# Reading a minibinder interface on an Actinomycetes transcriptional regulator

An arginine flanked by leucines and alanines marked this site on an Actinomycetes transcriptional regulator, offering both a positive charge and a long side chain to pack against. The starting design was a 68-residue helical minibinder. Every structure and binding effect described here was predicted by computer, and none was measured.

Target: MALRGALTLQRAVAAGRLNRAEESYAYLRHARELADRIGEGRNDHNTEFGPTNVSLHEVSVAVDLGDAGLALRAAQAIDISGLSPERQARFGIDLAKAHAQRRQVDDAVSTLEKVLHAAPELFHTKPTVKQLVTDLQAMSPQPPEQLQALARELGLPEE

Starting binder: SFLERQRAIMAKWDNAPDSEHIAIIEEFLAFLDEANFNADTIEPEELREMLKQQGEFIDKQRDWLAKQ

Backbone model:
């Protein structure tokens, strides 16, 4: 059950990478049904499969599909305190992307600052972070100082 | 085995030019459909290893897409 549910989630995420929204959400709904039957019980860590794990993937899929409203709403229901630092940081990157999709530059920057503090290696090495900071600079005619500080961390030109 | 087939797709990605990467992702989606359909025939330990490698591969795909 749990391993089959995890396989279903991976299929949903992979479809989202190709912008195949209908397929991605259909697999997410199926995974949610399986997760609700299992519950959070003995799998409080949510490392393999459970309702929290489905919600984390829903955030990731929604971000990739440009559905920032769904991503931010799904993210509010997630207690990330039990996740590894790497998983918390990846979640933070997805949140920052969702904020950027809604042109919420200050919220995106604040979220990225938390990622840099908690997981500096991930912040410095992930191409998606560099691209996100570049995008935030492009949408900010007067970039806040905190955004320019993040750009310096990444070796990007200041605007 | 399913794991061996998955590893072959991942190796294809590592050896292919950028122009072929979308097609490899499509091949991977079709593979996942087959694995889902046959999930009950896959040994749990094999499926755990597949899932671990899938996460790494999907992350690699996302990183590649961010550079495009």
């Amino acid at each position: 059950m749990a391993l089959r549910g995890a396989l279903t989630l991976q299929r949903a995420v992979a479809a989202g990478r190709l912008n195949r929204a209908e397929e991605s959400y259909a697999y997410l709904r199926h995974a949610r049904e399986l997760a609700d039957r299992i519950g959070e019980g003995r799998n409080d860590h949510n490392t393999e499969f459970g309702p929290t794990n489905v919600s984390l993937h829903e955030v990731s899929v929604a971000v990739d599909l440009g559905d920032a409203g769904l991503a931010l709403r799904a993210a509010q229901a997630i207690d990330i305190s039990g996740l590894s630092p790497e998983r918390q940081a990846r979640f933070g990157i997805d949140l920052a992307k969702a904020h950027a999709q809604r042109r919420q530059v200050d919220d995106a920057v604040s979220t990225l600052e938390k990622v840099l503090h908690a997981a500096p290696e991930l912040f410095h090495t992930k191409p998606t972070v560099k691209q996100l900071v570049t995008d935030l600079q492009a949408m900010s005619p007067q970039p806040p100082e905190q955004l320019q500080a993040l750009a310096r961390e990444l070796g990007l030109p200041e605007e | 085995s399913f794991l061996e087939r998955q590893r072959a797709i991942m190796a294809k990605w590592d050896n292919a030019p950028d122009s072929e990467h979308i097609a490899i992702i499509e091949e991977f989606l079709a593979f996942l459909d087959e694995a889902n359909f046959n999930a009950d025939t896959i040994e749990p330990e094999e499926l755990r290893e597949m899932l671990k490698q899938q996460g790494e591969f999907i992350d690699k795909q996302r990183d590649w897409l961010a550079k495009q």

The arginine was the target's R11. Binder helix 2 lay beside it, while helix 3 ran from the target's L3 past Q10 to K126 and P127. Each variant was built on the baseline, the best design up to that point, and all changes were in the binder.

## P44I

P44I was expected to hurt badly. Proline and isoleucine both only grazed the target's L3, so contacts did not explain the loss. Proline may have suited the start of helix 3.

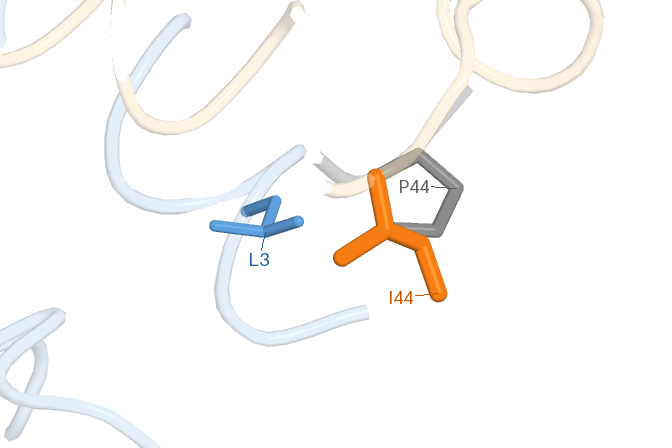
P44I beside target L3, with the old side chain gray, the new one orange and target residues blue. Each close-up shows one of several predicted models, with close polar atoms joined by dashes; the text follows the consensus of the predictions, so the two can differ.

## A66D

A66D was also expected to hurt considerably. Alanine had packed against the target's P127 and T128. Aspartate gained a salt bridge to K97 and a hydrogen bond to T128 but left P127. The new bonds perhaps could not repay the cost of stripping water from a carboxylate.

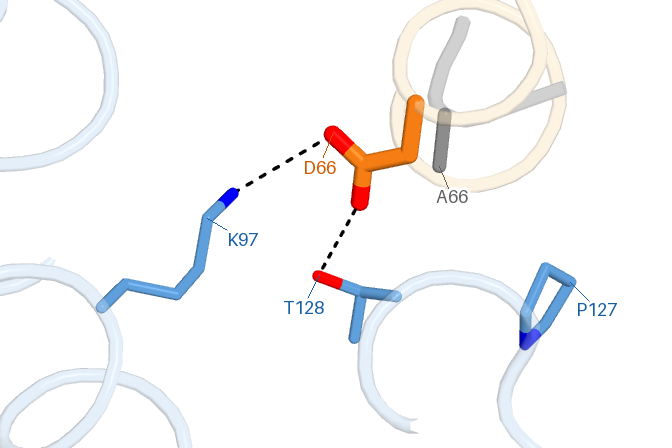
A66D with target K97, P127 and T128.

## R48A

With R48A, the expected harm was large. Arginine had rested on the target's L3, whereas alanine only brushed the target's H45, suggesting that it was too short to offer useful packing.

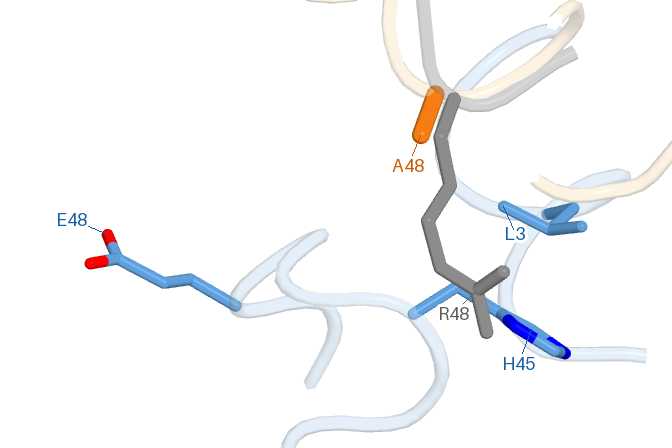
R48A with target L3, H45 and E48.

## D63P

D63P was expected to hurt severely. The salt bridge to target K126 and packing on P127 disappeared, and the binder shifted, losing helix 2 contacts too. Proline lacks the backbone NH that a helix needs, so distortion probably added to the damage.

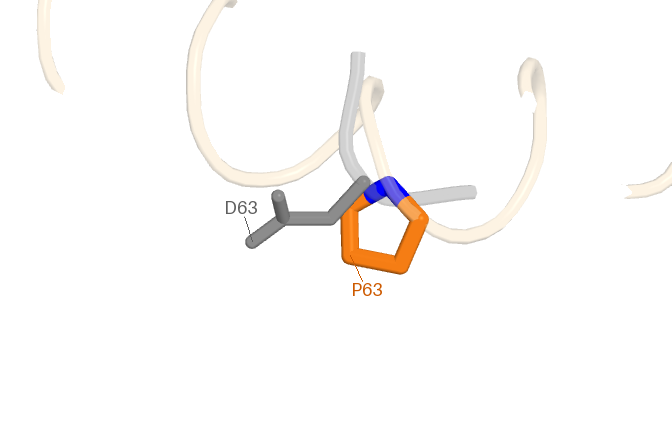
D63P, with the old binder laid onto the new pose and no target residue close enough to draw.

## L29R/Q61N

Together, L29R/Q61N were expected to hurt greatly. Leucine had nestled among the target's R11, A14, A15, L18 and R20. The binder now docked differently, with arginine against target A2, N46 and T47. Position 61 lost only a faint touch on R17, making L29R the likelier, though unproven, cause.

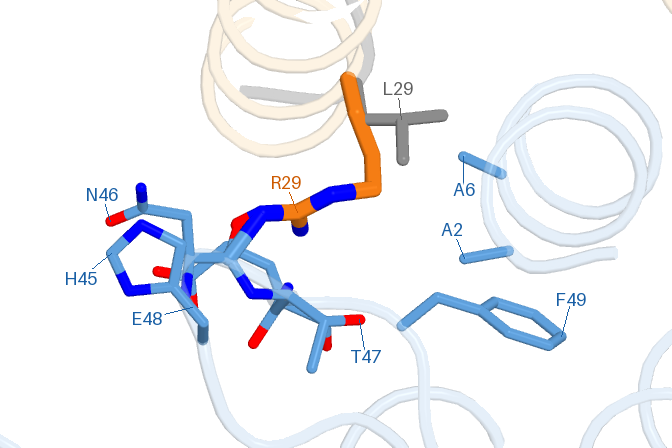
L29R near target A2, N46 and T47, with the old binder laid onto the new pose.

## N36R/L51V

N36R/L51V was expected to do major harm, and the binder could not be placed reliably. N36 had hydrogen-bonded to target R4 and T8, while L51 had covered L3, A6 and L7. Arginine may have been repelled by the target's arginines, or valine may have been too short.

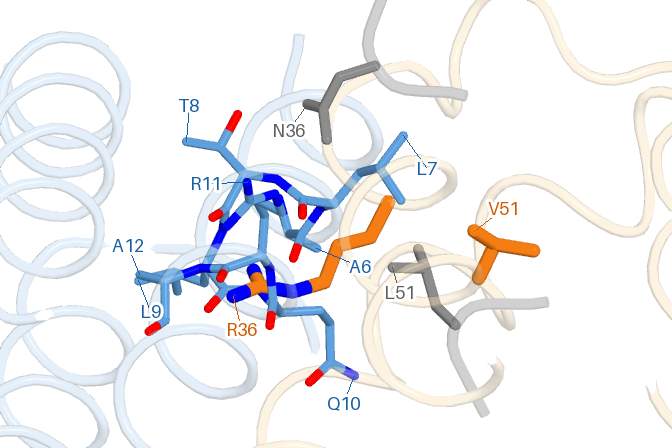
L51V and N36R laid onto the earlier pose, with target A6, L7, T8, Q10 and R11.

## Q54G

Q54G was expected to help and became the baseline. Glutamine had packed on the target's Q10, which glycine hardly reached. However, binder L51 now packed on Q10, and I58 gained contact with V13 and a backbone hydrogen bond with R17. Glycine usually weakens helices, but here removing bulk seemed to let its neighbors settle in.

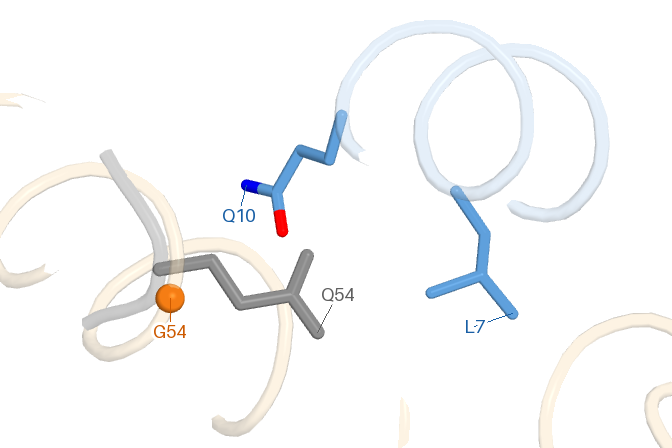
Q54G with target L7 and Q10.

## N36D/M50E

The pair N36D/M50E was expected to help as well and was carried forward. Position 36 traded contacts with target L7 and T8 for salt bridges to R4 and R11, while position 50 lost a marginal touch on Q10. Binder I22 and F28 lost some packing. An acid between arginines plausibly explained the gain, although neither change was tried alone.

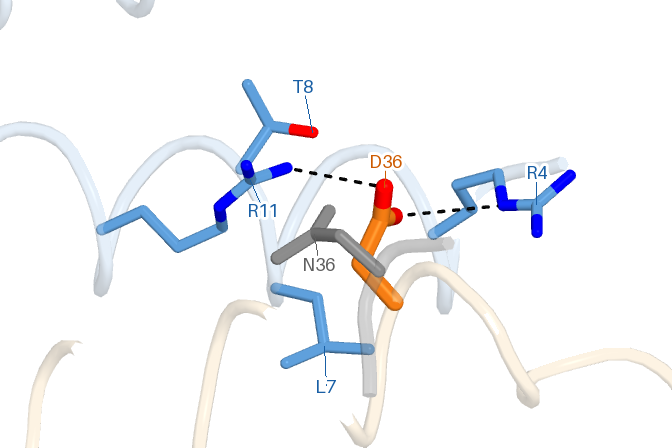
N36D with target R4, L7, T8 and R11.

## L29E

L29E was expected to hurt badly. Glutamate formed a salt bridge with target R20, but lost leucine's packing on R11 and A15 and came close to the negative E23. This largely nonpolar patch apparently preferred an uncharged partner.

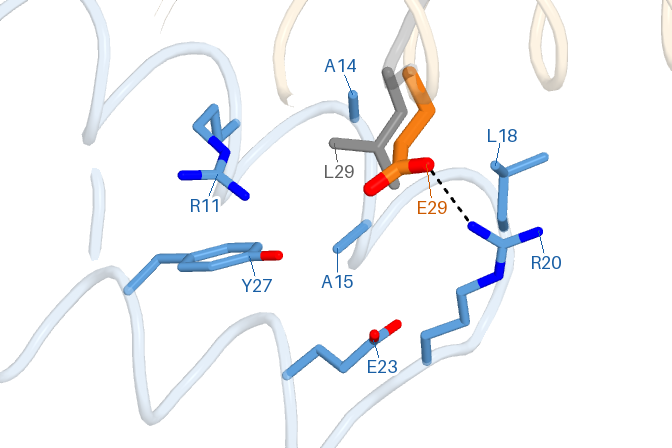
L29E with target R11, A14, A15, L18, R20 and E23.

## L51N

For L51N, the expected harm was again large. Asparagine kept contact with target A6 but lost L3, L7 and the backbone hydrogen bond with Q10. A small polar group was probably a poor cover for those leucines.

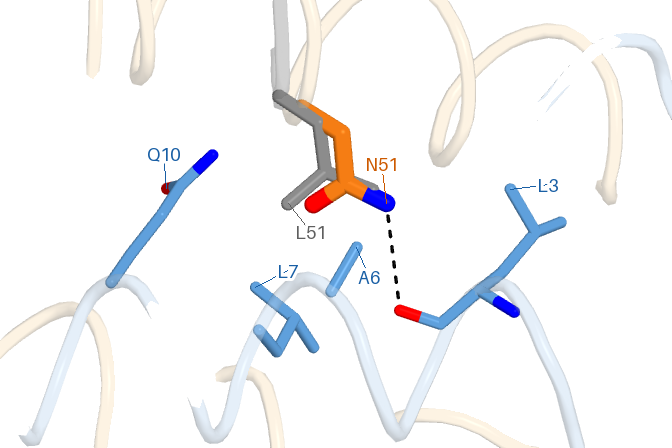
L51N with target L3, A6, L7 and Q10.

## E26V/L32E/L51E/I58S

Combining E26V/L32E/L51E/I58S was expected to hurt severely and left no trustworthy binding arrangement. Binder L32, L51 and I58 had all packed along the target helix bearing Q10, and E26 had touched L18. Making the nonpolar residues polar probably dismantled the interface core, though no single change could be blamed.

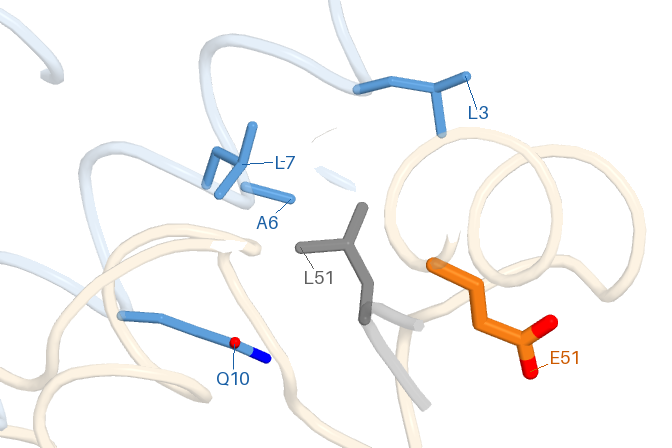
L51E laid onto the earlier pose, with target L3, A6, L7 and Q10.

## L29K/L32Y

L29K/L32Y was expected to hurt substantially. Lysine paired with target E23 and hydrogen-bonded to Y27, but approached the positive R20. Both new residues lost packing on R11. Although tyrosine may have contributed, every charged residue tried at 29 had now appeared in a much poorer design.

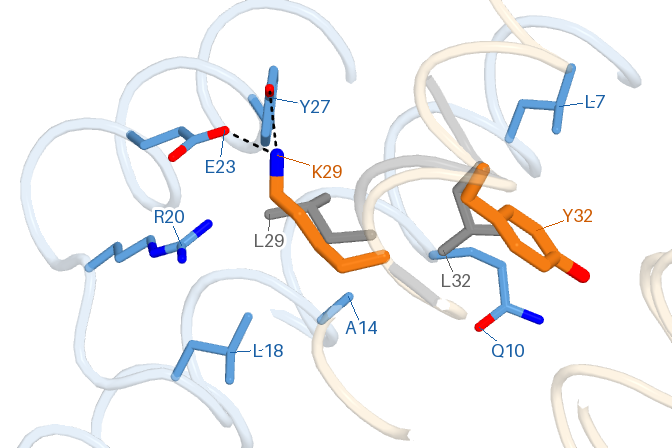
L29K/L32Y with target L7, Q10, A14, L18, R20, E23 and Y27.

## L32H/D33A/Q61F/R62F

The expected harm from L32H/D33A/Q61F/R62F was large, and the binder's position became uncertain. The changes removed the groups behind binder D33's salt bridge to target R11, Q61's hydrogen bond to R17, and R62's salt bridges to D64 and D94. They also replaced the leucine packed on Q10 and R11. Lost charge pairing was a plausible cause, but was not isolated.

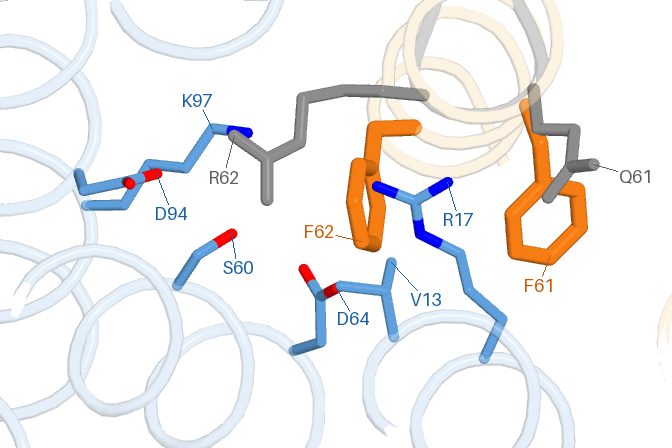
R62F and Q61F laid onto the earlier pose, with target R17, S60, D64 and D94.

## A39I/E45D/E50I/I58L

A39I/E45D/E50I/I58L was expected to help, and all four changes entered the baseline. L58 kept isoleucine's contacts with target Q10, V13 and R17 and added A14, which binder F28 also regained. Position 39 stayed on R4, I50 skimmed Q10, and position 45 made no lasting contact. Better nonpolar packing was a reasonable explanation for the group's gain.

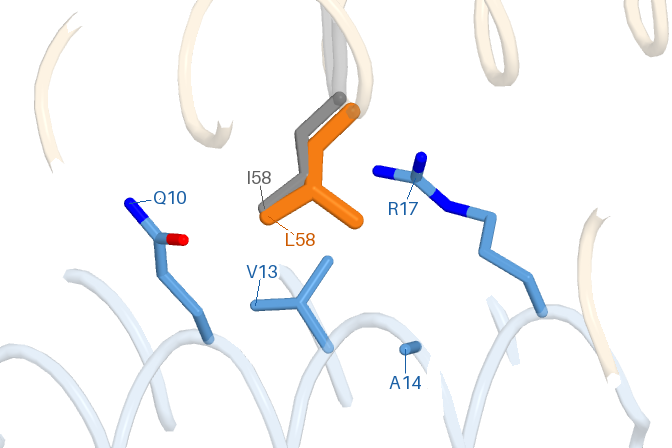
I58L with target Q10, V13, A14 and R17.

## R48I

R48I was expected to make little difference, so the baseline stood. Isoleucine packed on the target's H45 in place of L3, suggesting that the positive charge was dispensable.

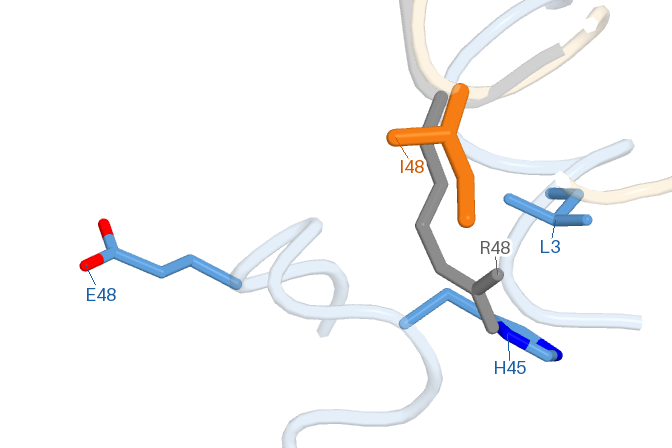
R48I with target L3, H45 and E48.

## R48E

Reversing the charge with R48E was likewise expected to be neutral and was not kept. Glutamate left target L3 to pack on and hydrogen-bond to H45. Unlike alanine, tried on an earlier baseline, both larger replacements made real contact, so reach seemed to matter more than charge.

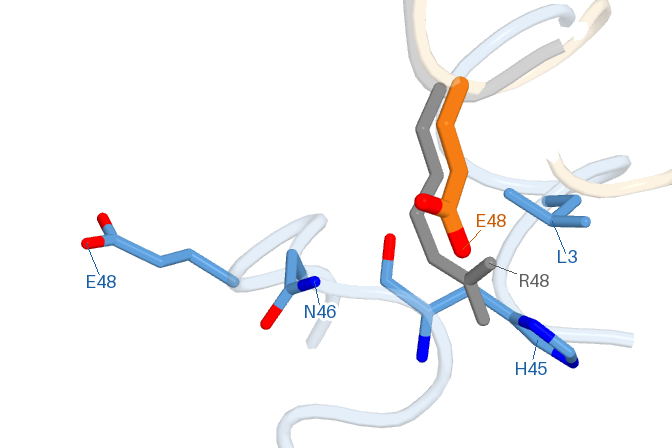
R48E with target L3, H45, N46 and E48.

## L29M/I39Y

L29M/I39Y was expected neither to help nor to hurt, and was set aside. Methionine kept target A14, A15 and L18 while exchanging R11 for Y27, consistent with a nonpolar preference. Tyrosine stayed on R4 and added L3, though binder I25, F28 and L32 lost some packing.

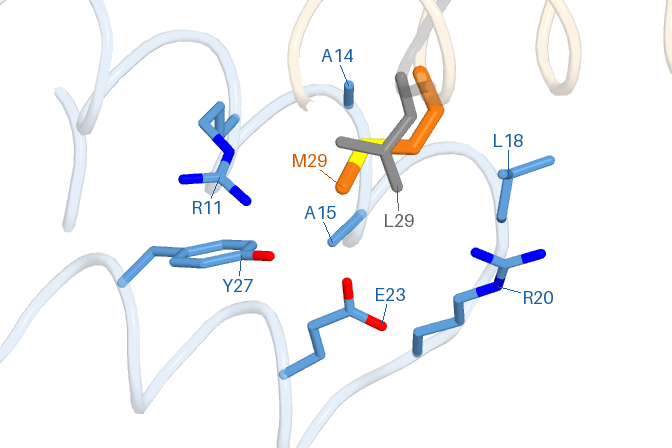
L29M with target R11, A14, A15, L18 and Y27.

## E26Y/I39E/G55S/D63Q

E26Y/I39E/G55S/D63Q was expected to hurt greatly. Position 26 remained on target L18, E39 gained a salt bridge to R4, and S55, like glycine, barely met Q10. Q63 kept P127 and gained T128 but lost the salt bridge to K126. That loss echoed D63P and may have mattered, as may the packing lost by binder I25, F28 and L32.

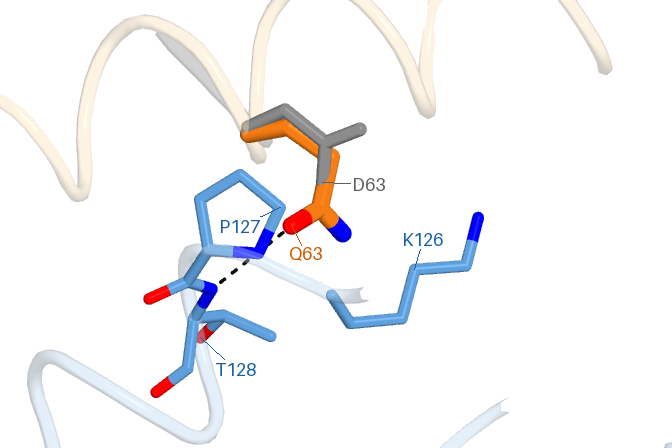
D63Q with target K126, P127 and T128.

## What the target wanted

The best design carried N36D/A39I/E45D/M50I/Q54G/I58L relative to the start. It was predicted to bind far better, with a confidently modelled interface.

Final binder: SFLERQRAIMAKWDNAPDSEHIAIIEEFLAFLDEADFNIDTIEPDELREILKQGGEFLDKQRDWLAKQ

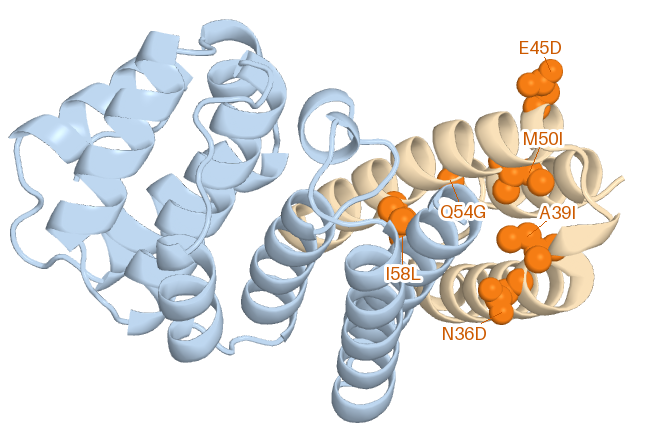
The final complex, with the target pale blue, the binder pale orange and side chains differing from the start as orange spheres.

The predictions favored a nonpolar core along the target helix from L3 to L18. Binder L29 and L51 had the clearest support, with methionine tolerated at 29 in one paired variant. L32 and L58 completed that core, and glycine at 54 appeared to make room around target Q10.

Around it, the favored designs matched charges: binder D33 and D36 against target R11 and R4, D59 and D63 against R90 and K126, and R62 against D64 and D94. Most of this support came from contacts and combined changes. The predictions also favored keeping P44, A66 and a side chain larger than alanine at 48.

They argued against charge at 29, polar residues at 51, aspartate at 66 and proline at 63. A new salt bridge did not make up for lost packing at either 29 or 66.